Side-chain substitutions in a nanobody designed against a heavy metal transporter

The target sequence came from a heavy metal transporter of an Actinomycetes bacterium: MNTTTSFAIIGMTCGHCVSVVTRALTDLPGFVSVDVELVPGGPSPITLISQEPVASADFAKLIETLIDQEGYEVAWS

The starting binder was a nanobody of 126 residues: QVQLVESGGGLVQAGDSLRLSCAASGRTSRTLTMAWFRQAPGKEREFVAAIILIIERPYYADSVRGRFTISKDNAKNTVNLRMNSLKSEDTAIYYCAAFSGVGLSKIQDPRNVDYWGQGTQVTVSS

The two are predicted to dock like this:
């Protein structure tokens, strides 16, 4: 069963940023797909689909860790 | 520049328990996962257990599930492997491994290991 996780990333300004973020997110346990809608200068919406049965709080920690390591910030709704 | 030092290996009898420890030192800020692999004589290194450090989520090979427990000691920057109900087929050199990633297929593949420990021998006699 697939799980959809929605959030935004602050600090992306170009296509290279999208590639870096996308590559980082593919490392998540149970990764299936990611869609990034680049909004330069603002929160860029992310839709992530995964199958890993990890608690939502733990999954959020992993997302934040992977994104922070690349120099960006996660924004949760 | 991460150093991994294993301890706790030895000679035991079938049915016994052992606890392995792996101490990590150096620039550990990019280490996200630690794992144990083992190599029996004449075989390739195989995955035993891993733990994603920040969420403390363990994963196990099928052959050890229910008998081995991997855990993290936050105060000592160490990862432990408690091995219960040991069998002769558990005889191997056990290696601590460190990864910069968290992907399940990557952390079960010895080719993706960033740093290895020196290994500690576990011998299980009948």
């Amino acid at each position: 069963m697939n799980t959809t996780t929605s959030f935004a990333i602050i600090g992306m300004t170009c296509g290279h940023c999208v590639s870096v973020v996308t590559r980082a997110l593919t490392d998540l346990p149970g990764f299936v797909s990611v869609d990034v809608e680049l909004v330069p200068g603002g929160p860029s919406p992310i839709t992530l689909i995964s199958q890993e049965p990890v608690a939502s709080a733990d999954f959020a920690k992993l997302i934040e860790t992977l994104i922070d390591q690349e120099g960006y910030e996660v924004a949760w709704s | 520049q991460v150093q991994l030092v294993e301890s706790g290996g030895g000679l035991v009898q079938a049915g016994d328990s052992l606890r392995l420890s792996c101490a990590a030192s150096g620039r550990t800020s990019r280490t996200l996962t630690m794992a144990w692999f083992r190599q029996a004589p004449g075989k390739e290194r195989e995955f035993v257990a891993a733990i994603i450090l920040i969420i403390e989520r363990p994963y196990y090979a099928d052959s050890v599930r229910g008998r081995f427990t991997i855990s993290k000691d936050n105060a000592k920057n160490t990862v432990n492997l408690r091995m219960n109900s040991l069998k002769s087929e558990d005889t191997a050199i056990y290696y601590c491994a460190a990864f910069s990633g968290v992907g399940l297929s990557k952390i079960q593949d010895p080719r993706n290991v960033d740093y290895w420990g020196q290994g500690t021998q576990v011998t299980v006699s009948s």

The site combined hydrophobic target residues, including Pro29 and Val54 in loops and Leu62 in a helix, with the polar helical residues Asp27, Asp58, Lys61, Thr65 and Gln69. Of the nanobody's binding loops, CDR1 met target Gln69, CDR2 lay against Asp58, Lys61 and Leu62, and CDR3 reached Asp27 and Pro29. Numbering is sequential along each chain. All structures and outcomes described here were computed, and none was measured.

The first candidate was I55L+Y59D. Binder Ile55 had rested against target Asp58, Lys61 and Leu62, while Tyr59 grazed target Pro29, Glu52 and Val54. It ranked lower than the starting design and could not be placed reliably. Altered branching at 55, or a new carboxylate near target Glu52, may have been responsible.

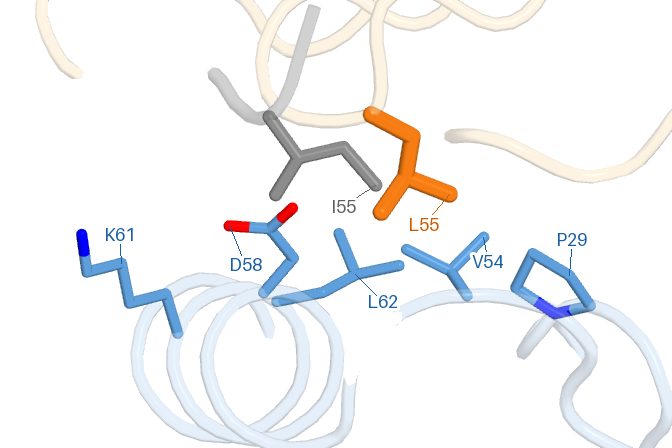
I55L beside target Asp58, Lys61 and Leu62, with the old side chain gray, the new one orange and target residues blue. Only one of the repeated predictions is pictured each time, with dashes for its possible hydrogen bonds; the text counts only contacts that most of the models share.

L32N+I54Y replaced binder Leu32, which lay against target Gln69, and binder Ile54, which skimmed target Lys61, Leu62 and Thr65. The pair was predicted to weaken binding greatly. No dependable complex emerged, perhaps because asparagine sacrificed nonpolar contact or tyrosine crowded the helix.

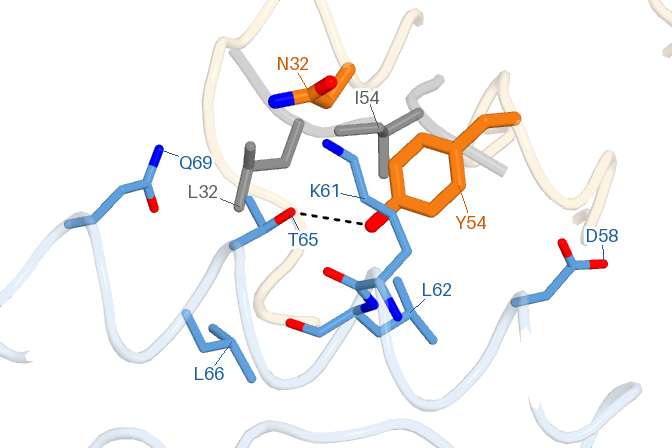
L32N+I54Y with target Lys61, Leu62, Thr65 and Gln69.

R57F+G103S changed binder Arg57, a salt-bridge partner of target Glu52, and Gly103, whose backbone hydrogen-bonded to target Asp27. It was predicted to strengthen binding and became the running best. Phe57 settled against target Pro53 and Val54, and Ser103 lay against Asp27, keeping the bond between their backbones. Binder Val102 and Leu104 gained contact with target Leu62 and Pro53, respectively. An aromatic ring plausibly suited this nonpolar loop, although neither substitution was tested alone.

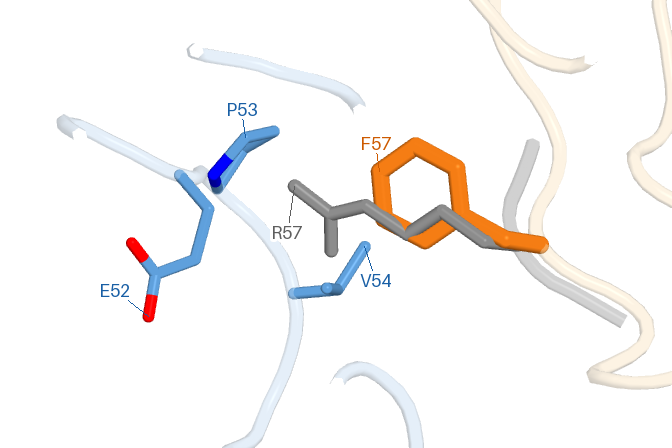
R57F with target Glu52, Pro53 and Val54.

S29L+S103P altered two binder serines whose backbones made hydrogen bonds, Ser29 to target Gln69 and Ser103 to target Asp27. It ranked far lower than the running best, with no reliable placement. Proline lacks an amide hydrogen and restricts the backbone, so it may have disrupted the pairing with Asp27.

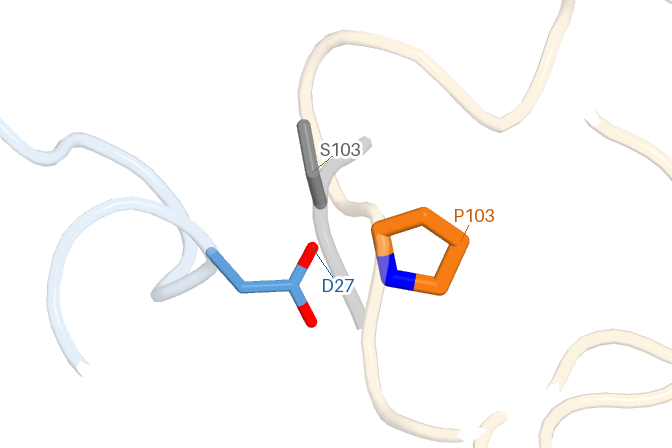
S103P laid onto the earlier design's pose, beside target Asp27.

Next came R30Y+L104I. Binder Arg30 had bonded to the backbone of target Gln69 and formed a salt bridge with Glu70, while Leu104 covered target Pro29 and Pro53. The pair was predicted to be strongly deleterious. Tyr30 found no lasting partner, Ile104 only brushed Pro29, and binder Val102 left target Leu62. Lost charge pairing and poorer packing could both have contributed.

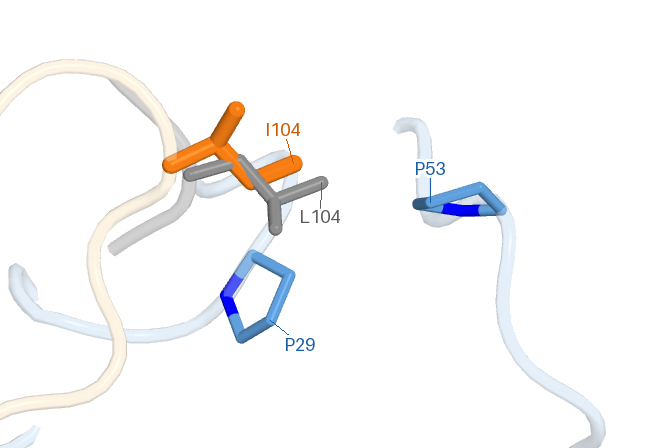
L104I with target Pro29 and Pro53.

R30L+F57L removed the same arginine, along with the ring resting on target Pro53 and Val54. This candidate was far less likely to bind, by the model. Leu30 made no stable contact, Leu57 held only Val54, and CDR3 lost its packing against target Pro29, Pro53 and Leu62. The result again suggested a role for Arg30, without isolating it.

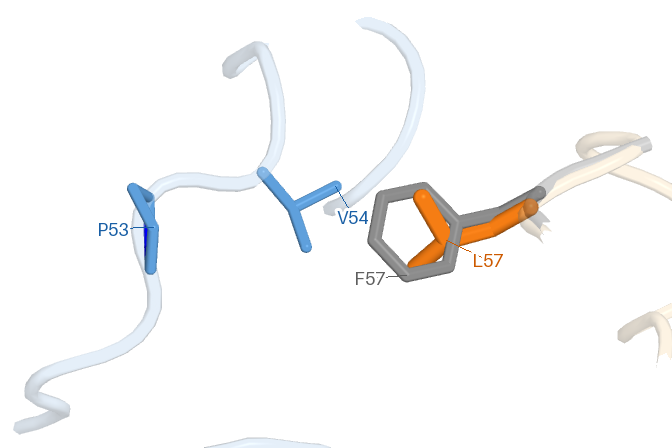
F57L with target Pro53 and Val54.

I54E+L104N put polar groups in place of binder Ile54, then against target Lys61, and Leu104, on the two target prolines. It was predicted to weaken binding. Glu54 hydrogen-bonded to target Thr65, which binder Leu32 also reached, but Asn104 disengaged and Val102 lost target Leu62. The new contacts apparently did not repay the lost hydrophobic packing.

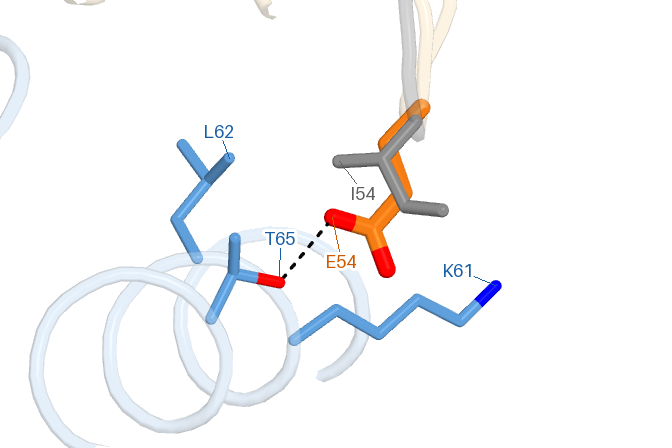
I54E with target Lys61, Leu62 and Thr65.

F57D+G101E introduced acids at binder Phe57, on target Pro53 and Val54, and at Gly101, which lightly touched target Asp27. It ranked far lower, and its orientation on the target was uncertain. Aspartate was probably a poor match for the nonpolar patch, and Asp27 may have repelled the glutamate.

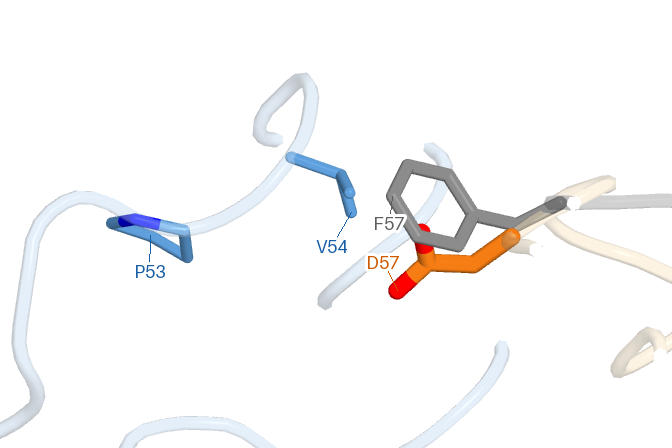
F57D with target Pro53 and Val54.

G101I+S103Y enlarged binder Gly101 and Ser103, the former grazing target Asp27 and the latter bonded to its backbone. Binding was predicted to weaken sharply. Without a trustworthy complex the cause remained unclear, though tyrosine may have been too large for position 103.

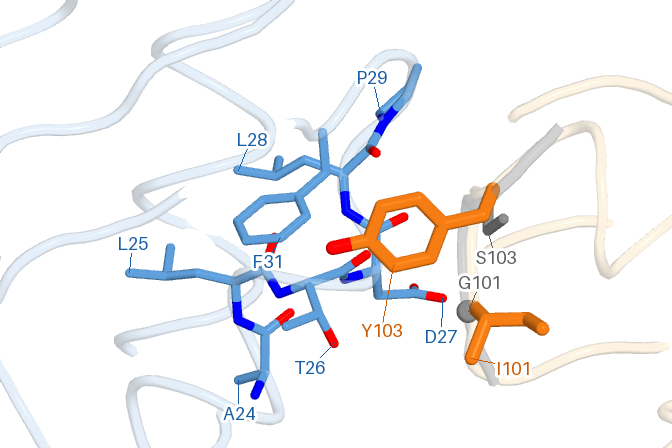
G101I+S103Y laid onto the earlier design's pose, near target Thr26, Asp27 and Pro29.

In I52V+V102F, binder Ile52 had been marginally in contact with target Pro29 and Leu62, while Val102 had bonded to target Asp27 and packed against it and Leu62. The candidate ranked lower. Phe102 kept a backbone bond to Asp27 and reached target Leu62, Thr65 and Leu66, but binder Leu104 lost both prolines and Ile55 lost target Lys61. The larger ring may have gained its contacts by displacing its neighbours.

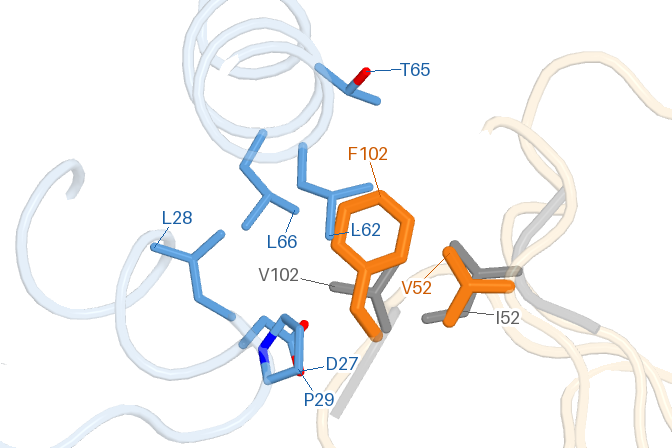
I52V+V102F with target Asp27, Pro29, Leu62, Thr65 and Leu66.

G101V+S103K again changed the binder glycine and serine beside target Asp27. It was predicted to be deleterious. Both new residues packed against Asp27, but Lys103 formed no salt bridge, and the bond between the two backbones disappeared. CDR3 also lost target Pro29, Pro53 and Leu62, suggesting that the loop had shifted.

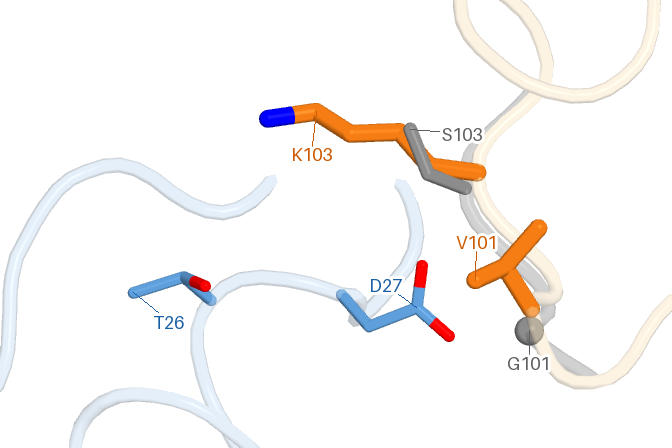
G101V+S103K with target Thr26 and Asp27.

I54F+I55R replaced binder Ile54, on target Lys61, and Ile55, seated among target Val54, Asp58, Lys61 and Leu62. By the model, it was much less likely to bind, and no convincing arrangement was found. Arginine may have been costly to bury despite nearby Asp58, or phenylalanine may have fitted the helix poorly.

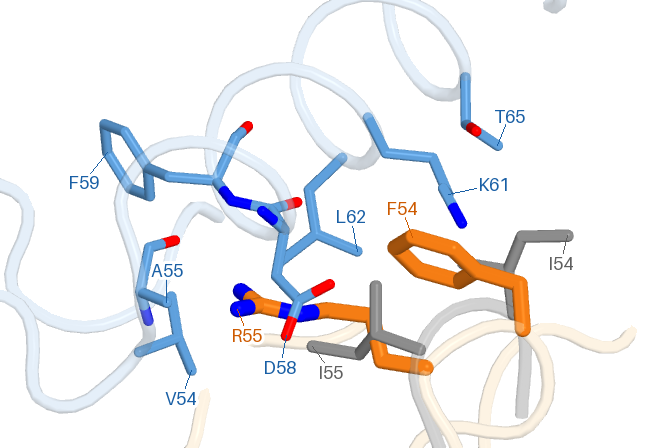
I54F+I55R laid onto the earlier design's pose, with target Val54, Asp58, Lys61 and Leu62.

L32W+I52V enlarged binder Leu32, against target Gln69, and trimmed Ile52, at the edge of target Pro29 and Leu62. It ranked far lower and had no well-defined placement. I52V had appeared earlier in a milder loss, which cast suspicion on the bulky tryptophan without proving it responsible.

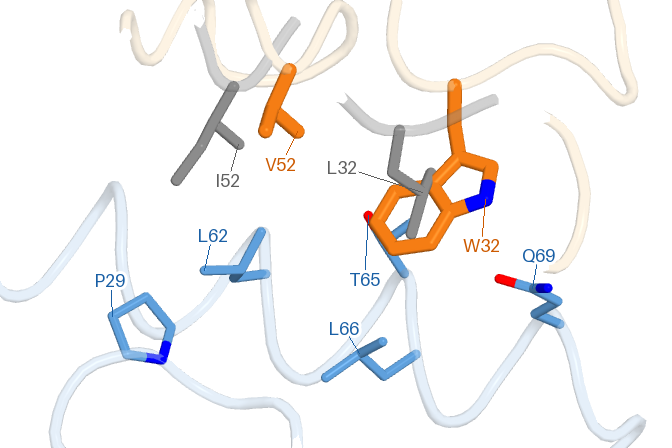
L32W+I52V with target Pro29, Leu62 and Gln69.

I54L+F57L placed leucines where binder Ile54 met target Lys61 and Phe57 met target Pro53 and Val54. It was predicted to weaken binding. Leu54 retained Lys61, but Leu57 only skimmed the target. Binder Lys106 gained a salt bridge to target Asp27, while Val102 lost its bond to Asp27 and its contact with target Leu62, and Ile55 lost Lys61. Hydrophobicity seemed insufficient without a matching shape.

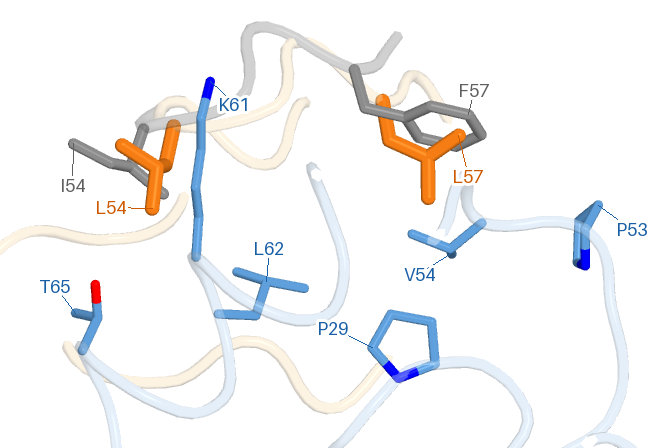
I54L+F57L with target Pro29, Pro53, Val54 and Lys61.

G101Y+S105D changed binder Gly101, in slight contact with target Asp27, and Ser105, which had no persistent target contact. It was predicted to be beneficial and became the running best. Tyr101 lay against Asp27 and binder Ser103 gained a hydrogen bond to it, while Asp105 remained unengaged. This closer hold on Asp27 may have outweighed the packing lost by binder Ile54, Val102 and Leu104 against target Lys61, Leu62 and Pro29, respectively. The share due to each substitution was unresolved.

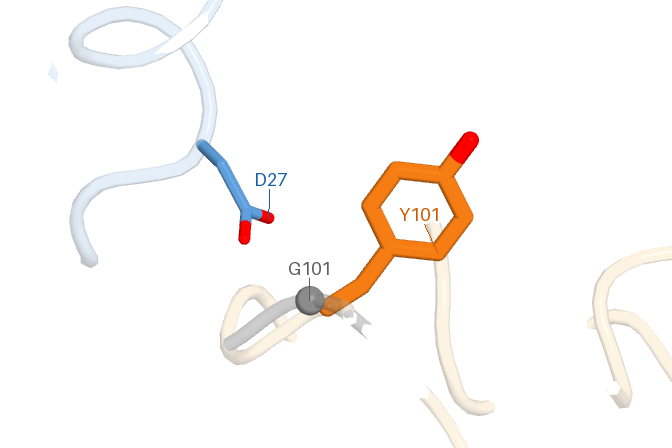
G101Y with target Asp27.

S29A+I54F altered two light contacts, those of binder Ser29 with target Gln69 and binder Ile54 with target Leu62 and Thr65. It ranked far lower than the new running best. Ala29 had no steady partner, and Phe54 pressed against target Lys61 and Leu62, but the nanobody sat differently. The ring may not have fitted the earlier arrangement.

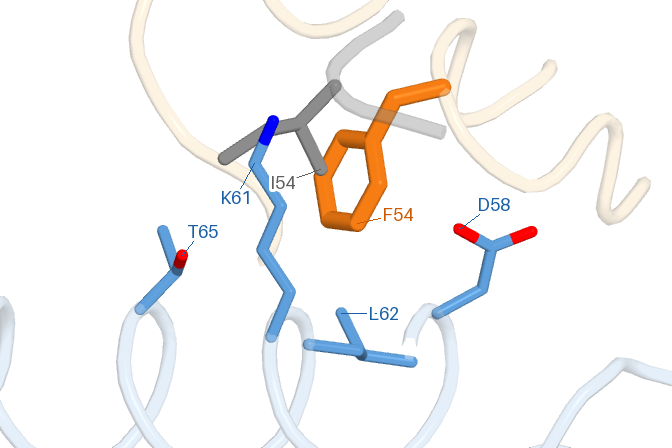
I54F with target Asp58, Lys61, Leu62 and Thr65.

The best design overall carried R57F+G101Y+G103S+S105D and ranked far higher than the start, with moderate confidence in its predicted interface. Its sequence was: QVQLVESGGGLVQAGDSLRLSCAASGRTSRTLTMAWFRQAPGKEREFVAAIILIIEFPYYADSVRGRFTISKDNAKNTVNLRMNSLKSEDTAIYYCAAFSYVSLDKIQDPRNVDYWGQGTQVTVSS

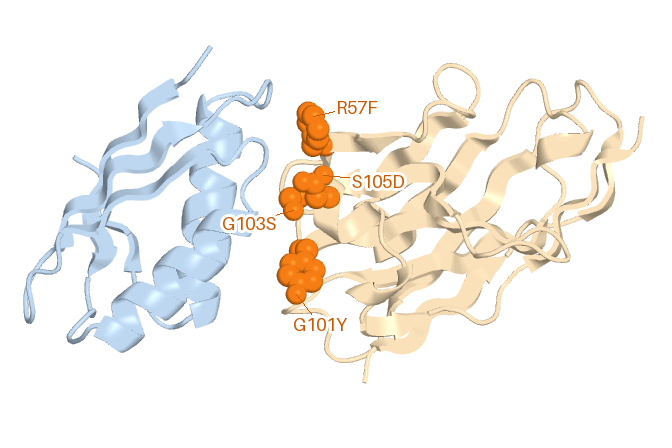
The final complex, with the target pale blue, the binder pale orange and side chains that differ from the start as orange spheres.

The predictions favored a binder that surrounded target Asp27 with CDR3: tyrosine at 101 for packing, a compact valine at 102 bonding through its backbone, and a small, hydrogen-bonding serine at 103. In CDR2 they favored hydrophobic residues of particular shape, with Ile55 against target Asp58, Lys61 and Leu62 and Phe57 on target Val54. In CDR1, Arg30 bonded to the backbone of target Gln69, and Leu32 rested against that residue.

The predictions disfavored candidates with proline or large side chains at binder position 103, aromatic rings at 32, 54 or 102, leucine or aspartate at 57, or replacements of Arg30, Ile55 or Leu104. Because substitutions always came in pairs, these preferences remained inferences. More generally, a new contact often failed to raise the ranking when established contacts were lost with it.